The target is a CobW domain-containing protein from Strongyloidea, or possibly one domain of it: MFDVIILNEVTHEISDMAEFFKRLKVLLKENAPIVVLSRPKNPPLPVPESCLLLWRKLAPTREEIIAAAKAAQLNHTSFSAAVPISVDRFEWEKILYSGCFPAVKNTIKCTEKEIRDYCNNISGKVAFEEKLNIFLLKDS

The starting design is an 86-residue minibinder: SSIEEDYKKAKALYGKAYIAAYQKDKDKNPIFRSPSMRKLRVALLLVLMAYEEYKKSNTPEDRKEFEEAYREFLEAFREFMEELKQ

Co-folded model of the target and the binder:
Amino acid sequence: MFDVIILNEVTHEISDMAEFFKRLKVLLKENAPIVVLSRPKNPPLPVPESCLLLWRKLAPTREEIIAAAKAAQLNHTSFSAAVPISVDRFEWEKILYSGCFPAVKNTIKCTEKEIRDYCNNISGKVAFEEKLNIFLLKDS
Amino acid sequence: SSIEEDYKKAKALYGKAYIAAYQKDKDKNPIFRSPSMRKLRVALLLVLMAYEEYKKSNTPEDRKEFEEAYREFLEAFREFMEELKQ
Repeated sequence: MFDVIILNEVTHEISDMAEFFKRLKVLLKENAPIVVLSRPKNPPLPVPESCLLLWRKLAPTREEIIAAAKAAQLNHTSFSAAVPISVDRFEWEKILYSGCFPAVKNTIKCTEKEIRDYCNNISGKVAFEEKLNIFLLKDS
Repeated sequence: SSIEEDYKKAKALYGKAYIAAYQKDKDKNPIFRSPSMRKLRVALLLVLMAYEEYKKSNTPEDRKEFEEAYREFLEAFREFMEELKQ
């Protein structure tokens, strides 16, 4: 029995989220939460639009996560946080060639041509806010 | 510094750590799987949650909880940045 379960950027890989939450629920101590961290379905990432097509297809909406929690008979609260990122454009280009971020590298993905064409239009630094959605799910 | 300033600083430091780790991971991303990176991610989560509770309650107890979470985050950040120098 666990005091907390943290799901870090995995909701886009779950095919039956309500059933998954039900299975996790039996592993928790009383009043222990499931904490879900996820990117928005439309993340504010400075990437070519084409790189987000698969992510948008696979990622659940906030409402879908909440509906899955309700179907698993879990109470929920949620909030968002924005993490500021600033990086030199050449370093950003290298990050994109490497597949952006490890947790989502197979779903937010660009070709070398797309990266090159996109980054050629950037001067100086790339600055944006990485948005995280946090869901606290508890048995009531 | 204020709670709001500390909250913003924790998020900014995490953003820098994440980019630095990515710049050091050229293949297989071993830095992102390290105990220090996992500890840093959990420490950030605790700061985010404590900030939300303090904003709702505005109590001395929740302020102290945030200050503890922030202090633990700074320690986790220091440990992670030392690992990157290896």

The site spans a largely hydrophobic strand surface (target Val35, Leu37, Phe79 to Val87, Ile134 and Leu136), a helix bearing Ile95, and a loop bearing Phe101 and Pro102. All structures and binding effects here are computed, and nothing has been measured. Each round makes substitutions in the parent, the best binder so far.

What does M49T do in binder helix 2, where methionine rests against target Leu136? Predicted affinity is about the same, and the parent stays. Threonine touches both Leu136 and target Phe79, so a shorter side chain seems sufficient.

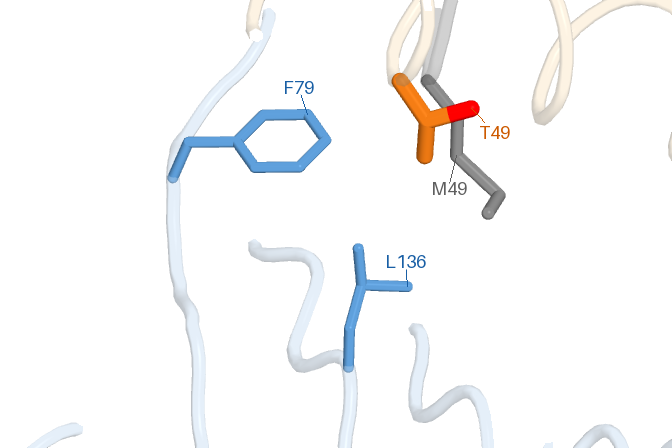
M49T is shown with the old side chain gray, the new one orange, and target Phe79 and Leu136 blue. Dashes in these pictures mark polar contacts in a single prediction; the text goes by what most predictions agree on, which may be fewer bonds.

How does G15H/Q23H/N29D fare? In helix 1, binder Gly15 grazes target Val83, Pro84 and Ile85, and Gln23 meets target Glu91; binder loop residue Asn29 brushes target Pro102 and Lys105. The variant ranks far worse and cannot be placed reliably. Histidine may crowd the strand, though no substitution is tested alone.

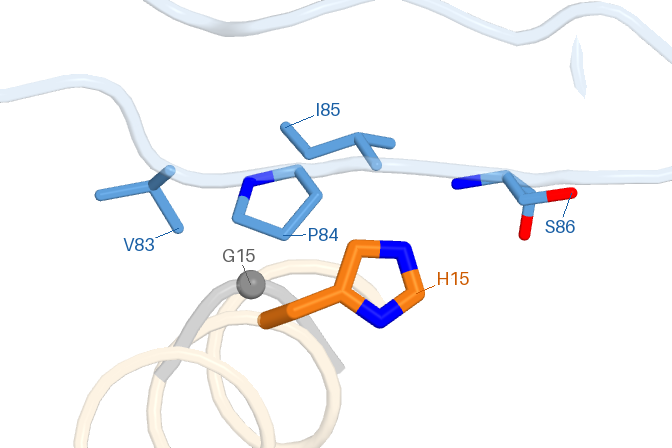
G15H is shown with target Val83, Pro84, Ile85 and Ser86.

What follows from Y7M/A12L/F32L, given that binder Tyr7 and Ala12 skim target Ala81 and Pro84, respectively, and binder Phe32 leans on target Pro102? Predicted binding is weaker. Leu12 meets Pro84 and Leu32 keeps Pro102, but Met7 has no lasting contact. Binder Lys11 also loses its hydrogen bond to the target Ala82 backbone. The individual effects cannot be separated.

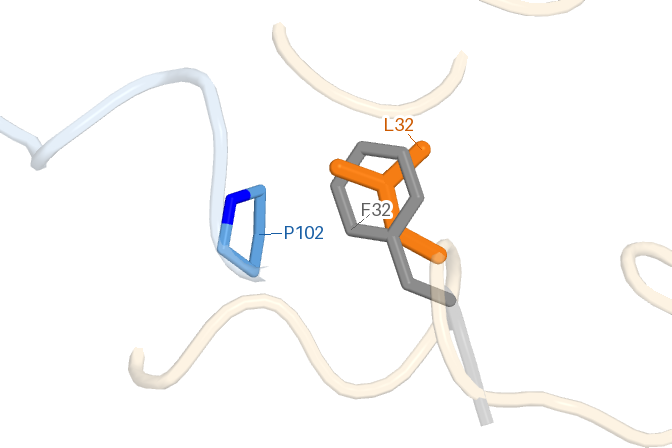
F32L is shown beside target Pro102.

Binder Tyr18 contacts target Phe101, Ile19 sits against target Ile85, Val87 and Ile95, and Leu48 covers target Phe79 and Ala81. How does Y18W/I19A/L48E compare? It ranks worse. Trp18 reaches further, including to target Trp92 and Phe128, and Glu48 keeps leucine's partners, but Ala19 makes only faint contact. The binder shifts, gaining polar contacts while its Leu45 leaves target Val35 and Leu37. Lost hydrophobic packing may outweigh the additions.

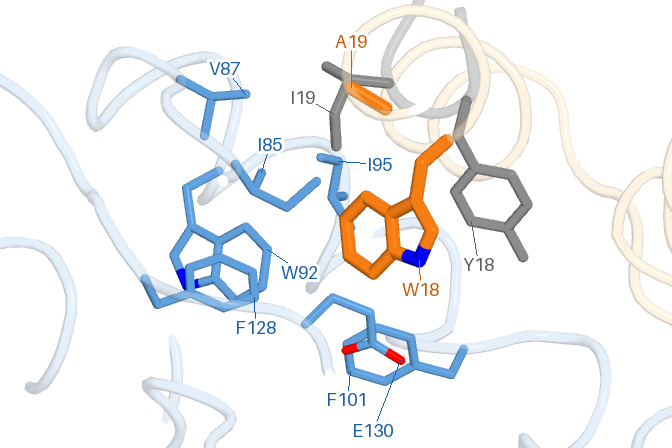
Y18W/I19A is shown with target Ile85, Val87, Trp92, Ile95, Phe101, Phe128 and Glu130.

What about I19W alone, against that same patch of target Ile85, Val87 and Ile95? The predicted loss is large, and no dependable binding geometry emerges. The indole ring is probably too bulky for the space isoleucine fills.

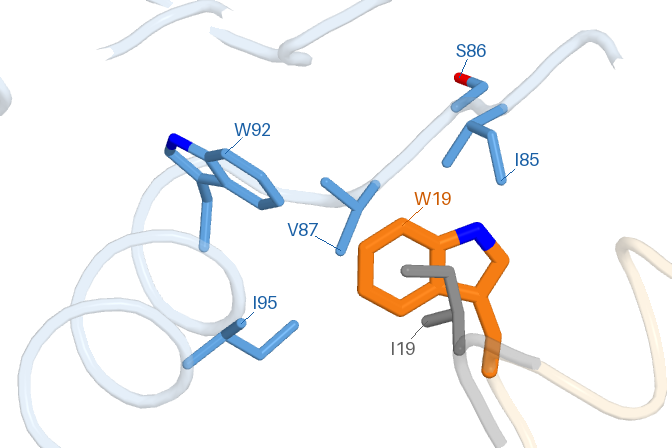
I19W is shown with target Ile85, Ser86, Val87, Trp92 and Ile95.

In helix 1, binder Tyr22 hydrogen-bonds to the backbones of target Ile95 and Cys100, and lies against them and target Ser98, Phe101 and Pro102. What does Y22R do? Predicted affinity is higher, and this becomes the parent. Arg22 retains packing with Ile95 and Cys100 and the Cys100 hydrogen bond. However, it approaches the like-charged target Arg39, and binder Phe32 leaves Pro102, so the contacts do not explain the gain.

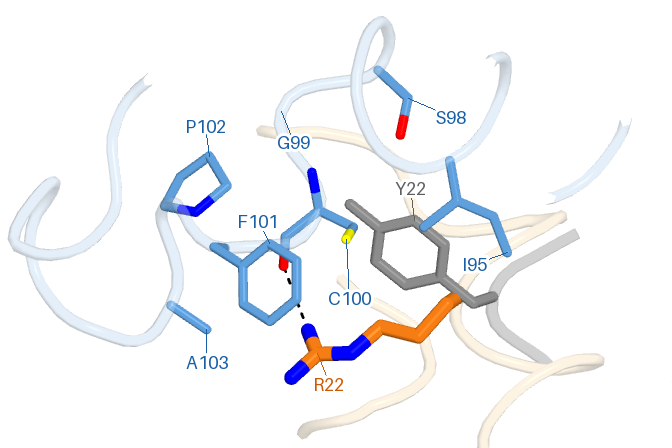
Y22R is shown with target Ile95 and Ser98 through Ala103.

How does K11Y fare in helix 1, where lysine hydrogen-bonds to the target Ala82 backbone? It is strongly disfavored by the calculation, which leaves the binder's placement uncertain. A rigid aromatic ring may not fit so near the strand.

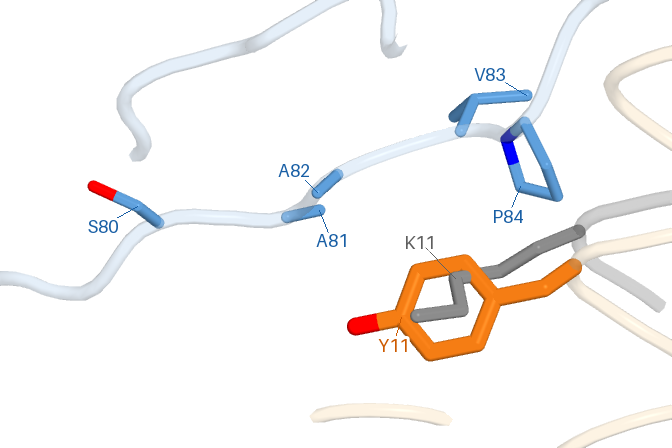
K11Y is shown with target Ser80 through Pro84.

And if K11L replaces that same hydrogen-bonding lysine? The design ranks far better and becomes the parent. Leu11 packs against target Ala82, although binder Arg22 loses target Cys100 and binder Leu48 loses target Phe79. Leucine plausibly covers the strand without the cost of burying a charge or accommodating a ring.

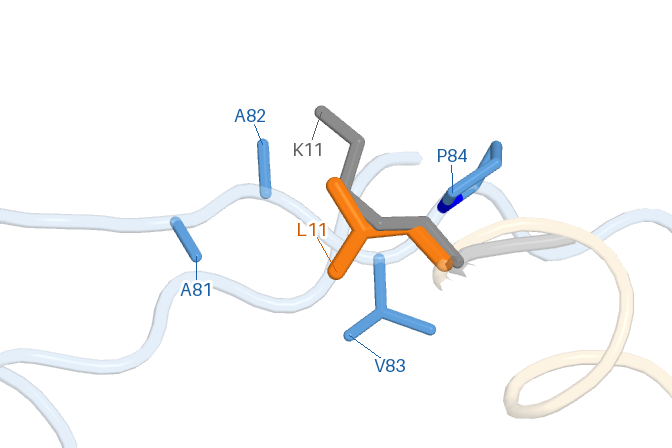
K11L is shown with target Ala81 through Pro84.

What does Y18L do, now that binder Tyr18 rests on target Ile85 and Phe101? The ranking hardly moves, and the parent is kept. Leu18 only grazes target Val83 and Glu130. Binder Arg22 forms a salt bridge with Glu130 while nearing target Arg39, and binder Arg41 reaches target Asn8. These changes may offset the lost ring packing.

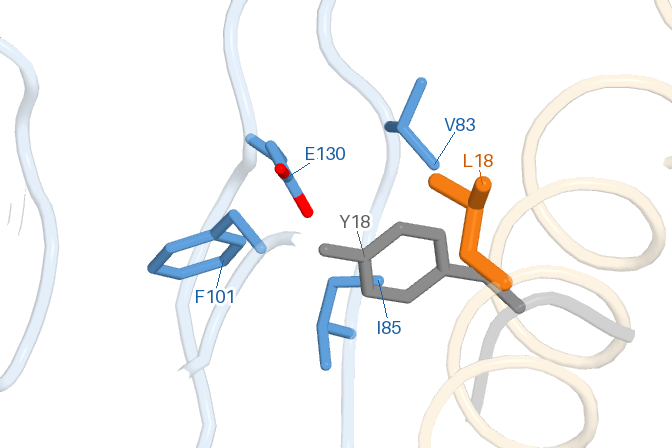
Y18L is shown with target Val83, Ile85, Phe101 and Glu130.

What happens with G15M, where glycine lightly touches target Val83, Pro84 and Ile85? Predicted affinity is far lower, with no trustworthy model of the complex. This round isolates position 15, suggesting that the absence of a side chain lets helix 1 lie close to the strand.

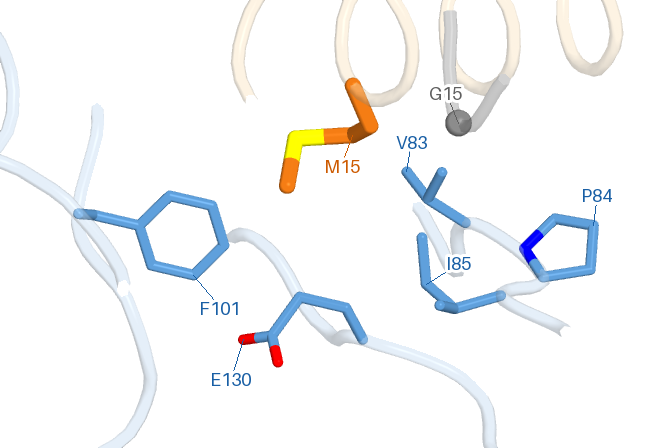
G15M is shown with target Val83, Pro84, Ile85, Phe101 and Glu130.

How does G15E/Y18E/E52S compare, replacing that glycine, the tyrosine on target Ile85 and Phe101, and a helix 2 glutamate on target Phe79? It ranks far worse and yields no reliable arrangement. Losing glycine could suffice, judging by G15M, and placing carboxylates against a hydrophobic surface may add to the cost.

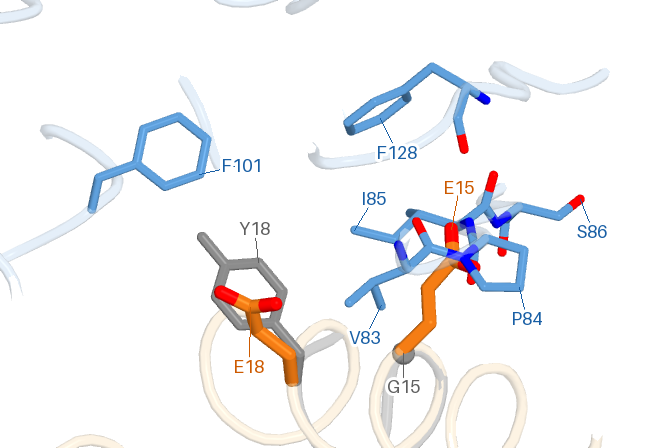
G15E/Y18E is laid onto the earlier design's pose, with target Val83 through Ser86, Phe101 and Phe128.

Binder Ala12 and Asn29 skim target Pro84 and Pro102, respectively, while binder Glu52 lies on target Phe79. What does A12L/N29W/E52W bring? The result is a predicted loss. Leu12 meets Pro84, Trp29 contacts target Pro102 and Lys105 and hydrogen-bonds to the target Ser98 backbone, and Trp52 spans target Thr77 and Phe79. Yet binder Leu45 loses target Leu37 and Ile134, so extra contact at the edges may come at the expense of central packing.

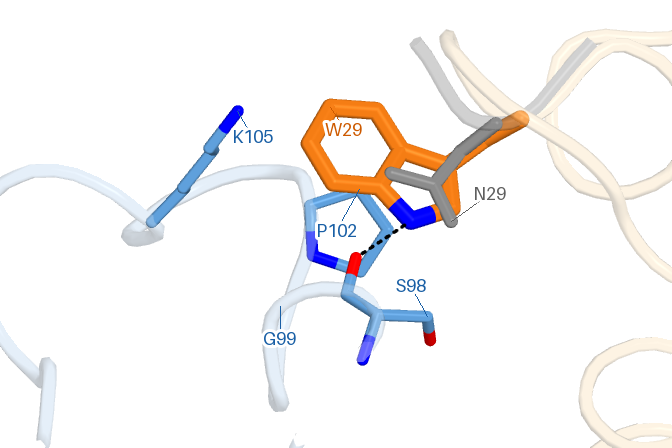
N29W is shown with target Ser98, Gly99, Pro102 and Lys105.

What of Y18L/Q23L/K55R, where binder Tyr18 touches target Ile85 and Phe101, Gln23 touches target Ile95, and Lys55 in helix 2 has no consistent partner? Predicted binding is stronger, and all three substitutions pass into the parent. Leu23 packs against target Glu91 and Ile95, Leu18 makes only light contact, and Arg55 remains unengaged. Binder Arg22 again pairs with target Glu130. Since Y18L alone is neutral, hydrophobic packing by Leu23 is a plausible contributor, but it is not isolated from K55R or a combined effect.

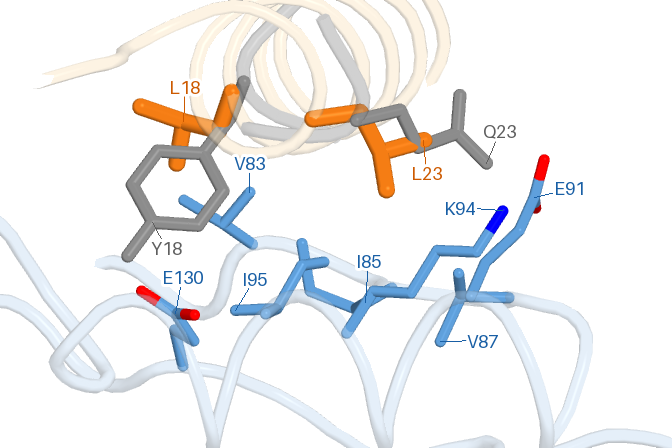
Y18L/Q23L is shown with target Val83, Ile85, Val87, Glu91, Lys94, Ile95 and Glu130.

How does M49I affect the design, with methionine still on target Leu136? Predicted affinity is essentially unchanged, so methionine stays. Ile49 keeps that contact, while target Leu37 trades binder Arg41 for Leu45. As with threonine, the position appears tolerant.

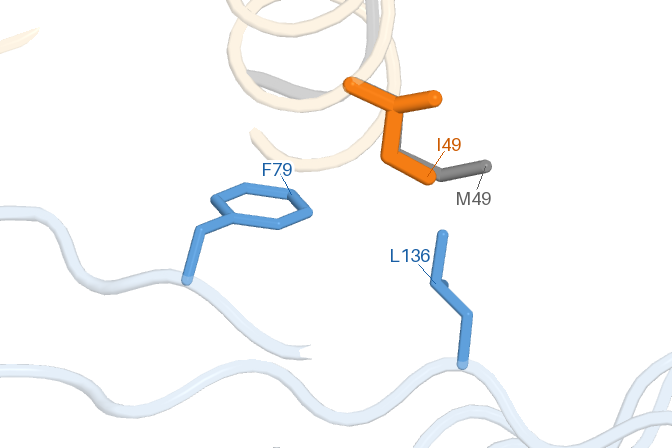
M49I is shown with target Phe79 and Leu136.

What about L44F/M49I/E68R, which alters that methionine along with binder Leu44 in helix 2 and Glu68 in helix 3, neither regularly touching the target? It ranks about level and is not carried forward. Phe44 reaches target Val83, Ile49 holds target Leu136, and Arg68 finds no steady partner. Binder Ile19 loses target Ile95, so gains and losses may cancel.

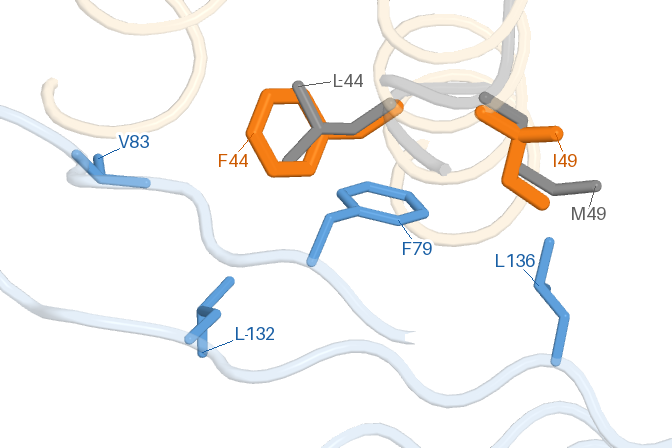
L44F/M49I is shown with target Phe79, Val83, Leu132 and Leu136.

Binder Leu11 now only brushes target Ala81 through Pro84. What does the reversal L11K do? It is disfavored by the calculation. Lysine recovers its hydrogen bond to the Ala82 backbone, while binder Arg22 exchanges its salt bridge with target Glu130 for contacts with target Ser98 and Pro102. The restored bond probably does not repay the cost of partly removing lysine's charge from water.

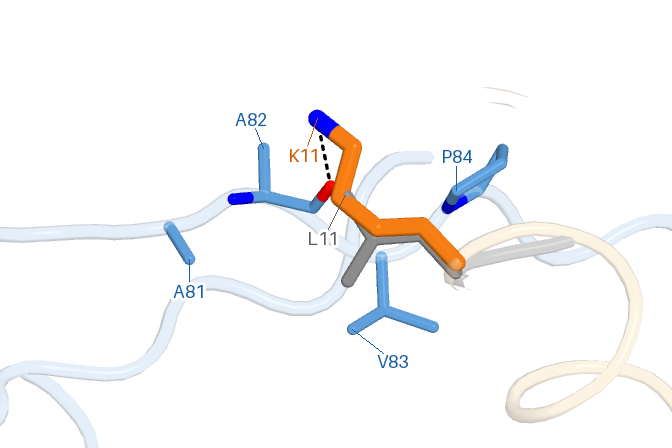
L11K is shown with target Ala81 through Pro84.

How does D25Y fare in the binder loop, where aspartate just reaches target Pro102? Predicted binding is much the same, and the parent stands. Tyr25 makes no persistent contact, which may be why. Elsewhere, binder Arg41 swaps packing for a hydrogen bond to target Asn8 and a salt bridge with target Glu9.

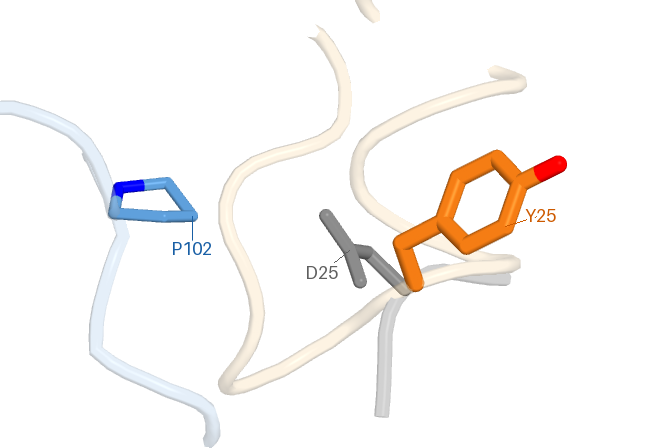
D25Y is shown beside target Pro102.

What does I19V do to the design, given isoleucine's contacts with target Ile85, Val87 and Ile95? There is no clear predicted change, and isoleucine is retained. Val19 loses Ile95 but keeps Ile85 and Val87, apparently enough for this patch.

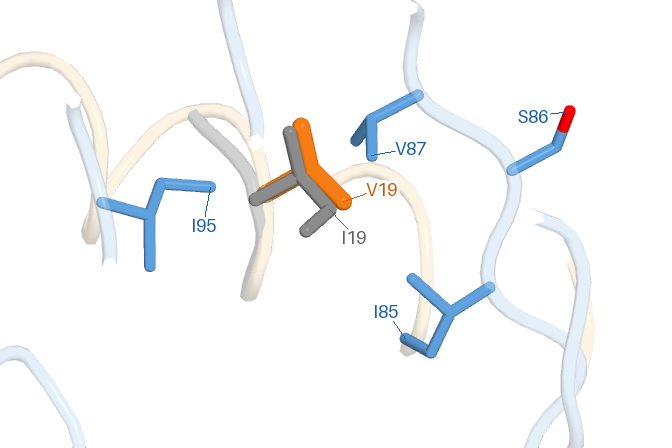
I19V is shown with target Ile85, Ser86, Val87 and Ile95.

What follows from K26A, at a binder loop lysine with no lasting target contact? The variant ranks about the same and is not adopted. Ala26 touches target Lys94, which also forms a salt bridge with binder Asp27. Binder Arg41 leaves target Asn8 and Leu37, perhaps balancing those additions.

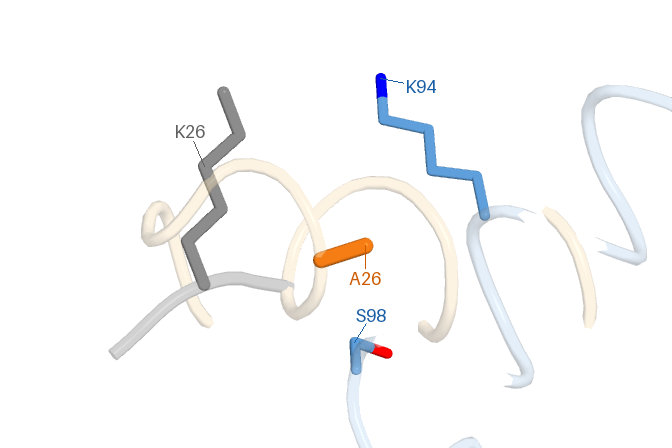
K26A is shown with target Lys94 and Ser98, with the old binder laid onto the new pose.

The best design carries K11L/Y18L/Y22R/Q23L/K55R and ranks far better than the start: SSIEEDYKKALALYGKALIAARLKDKDKNPIFRSPSMRKLRVALLLVLMAYEEYRKSNTPEDRKEFEEAYREFLEAFREFMEELKQ

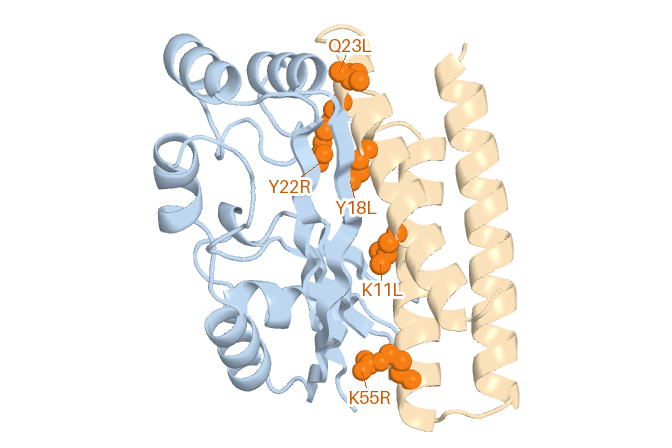
The final complex shows the target in pale blue and the binder in pale orange, with side chains that differ from the start as orange spheres.

The predictions favor a closely fitting, mostly aliphatic face on binder helix 1: leucine at 11, glycine at 15, and isoleucine or valine at 19. Arginine is favored over tyrosine at 22, where it finally packs against target Ile95 and Phe101 and pairs with target Glu130. Leucine at 23 belongs to a favored combination, while 18 accepts tyrosine or leucine.

Binder helix 2 covers the other part of the modelled site, with Arg41 on target Asn8 and Leu37, Leu45 on target Val35 and Ile134, Leu48 on target Ala81, and Glu52 on target Phe79. Position 49 accepts methionine, threonine or isoleucine against target Leu136.

The calculations argue against lysine or tyrosine at binder position 11, a sizeable side chain at 15, and tryptophan at 19. They also suggest caution with bulky additions that accompany lost Leu45 packing, since new contacts alone do not ensure higher predicted affinity.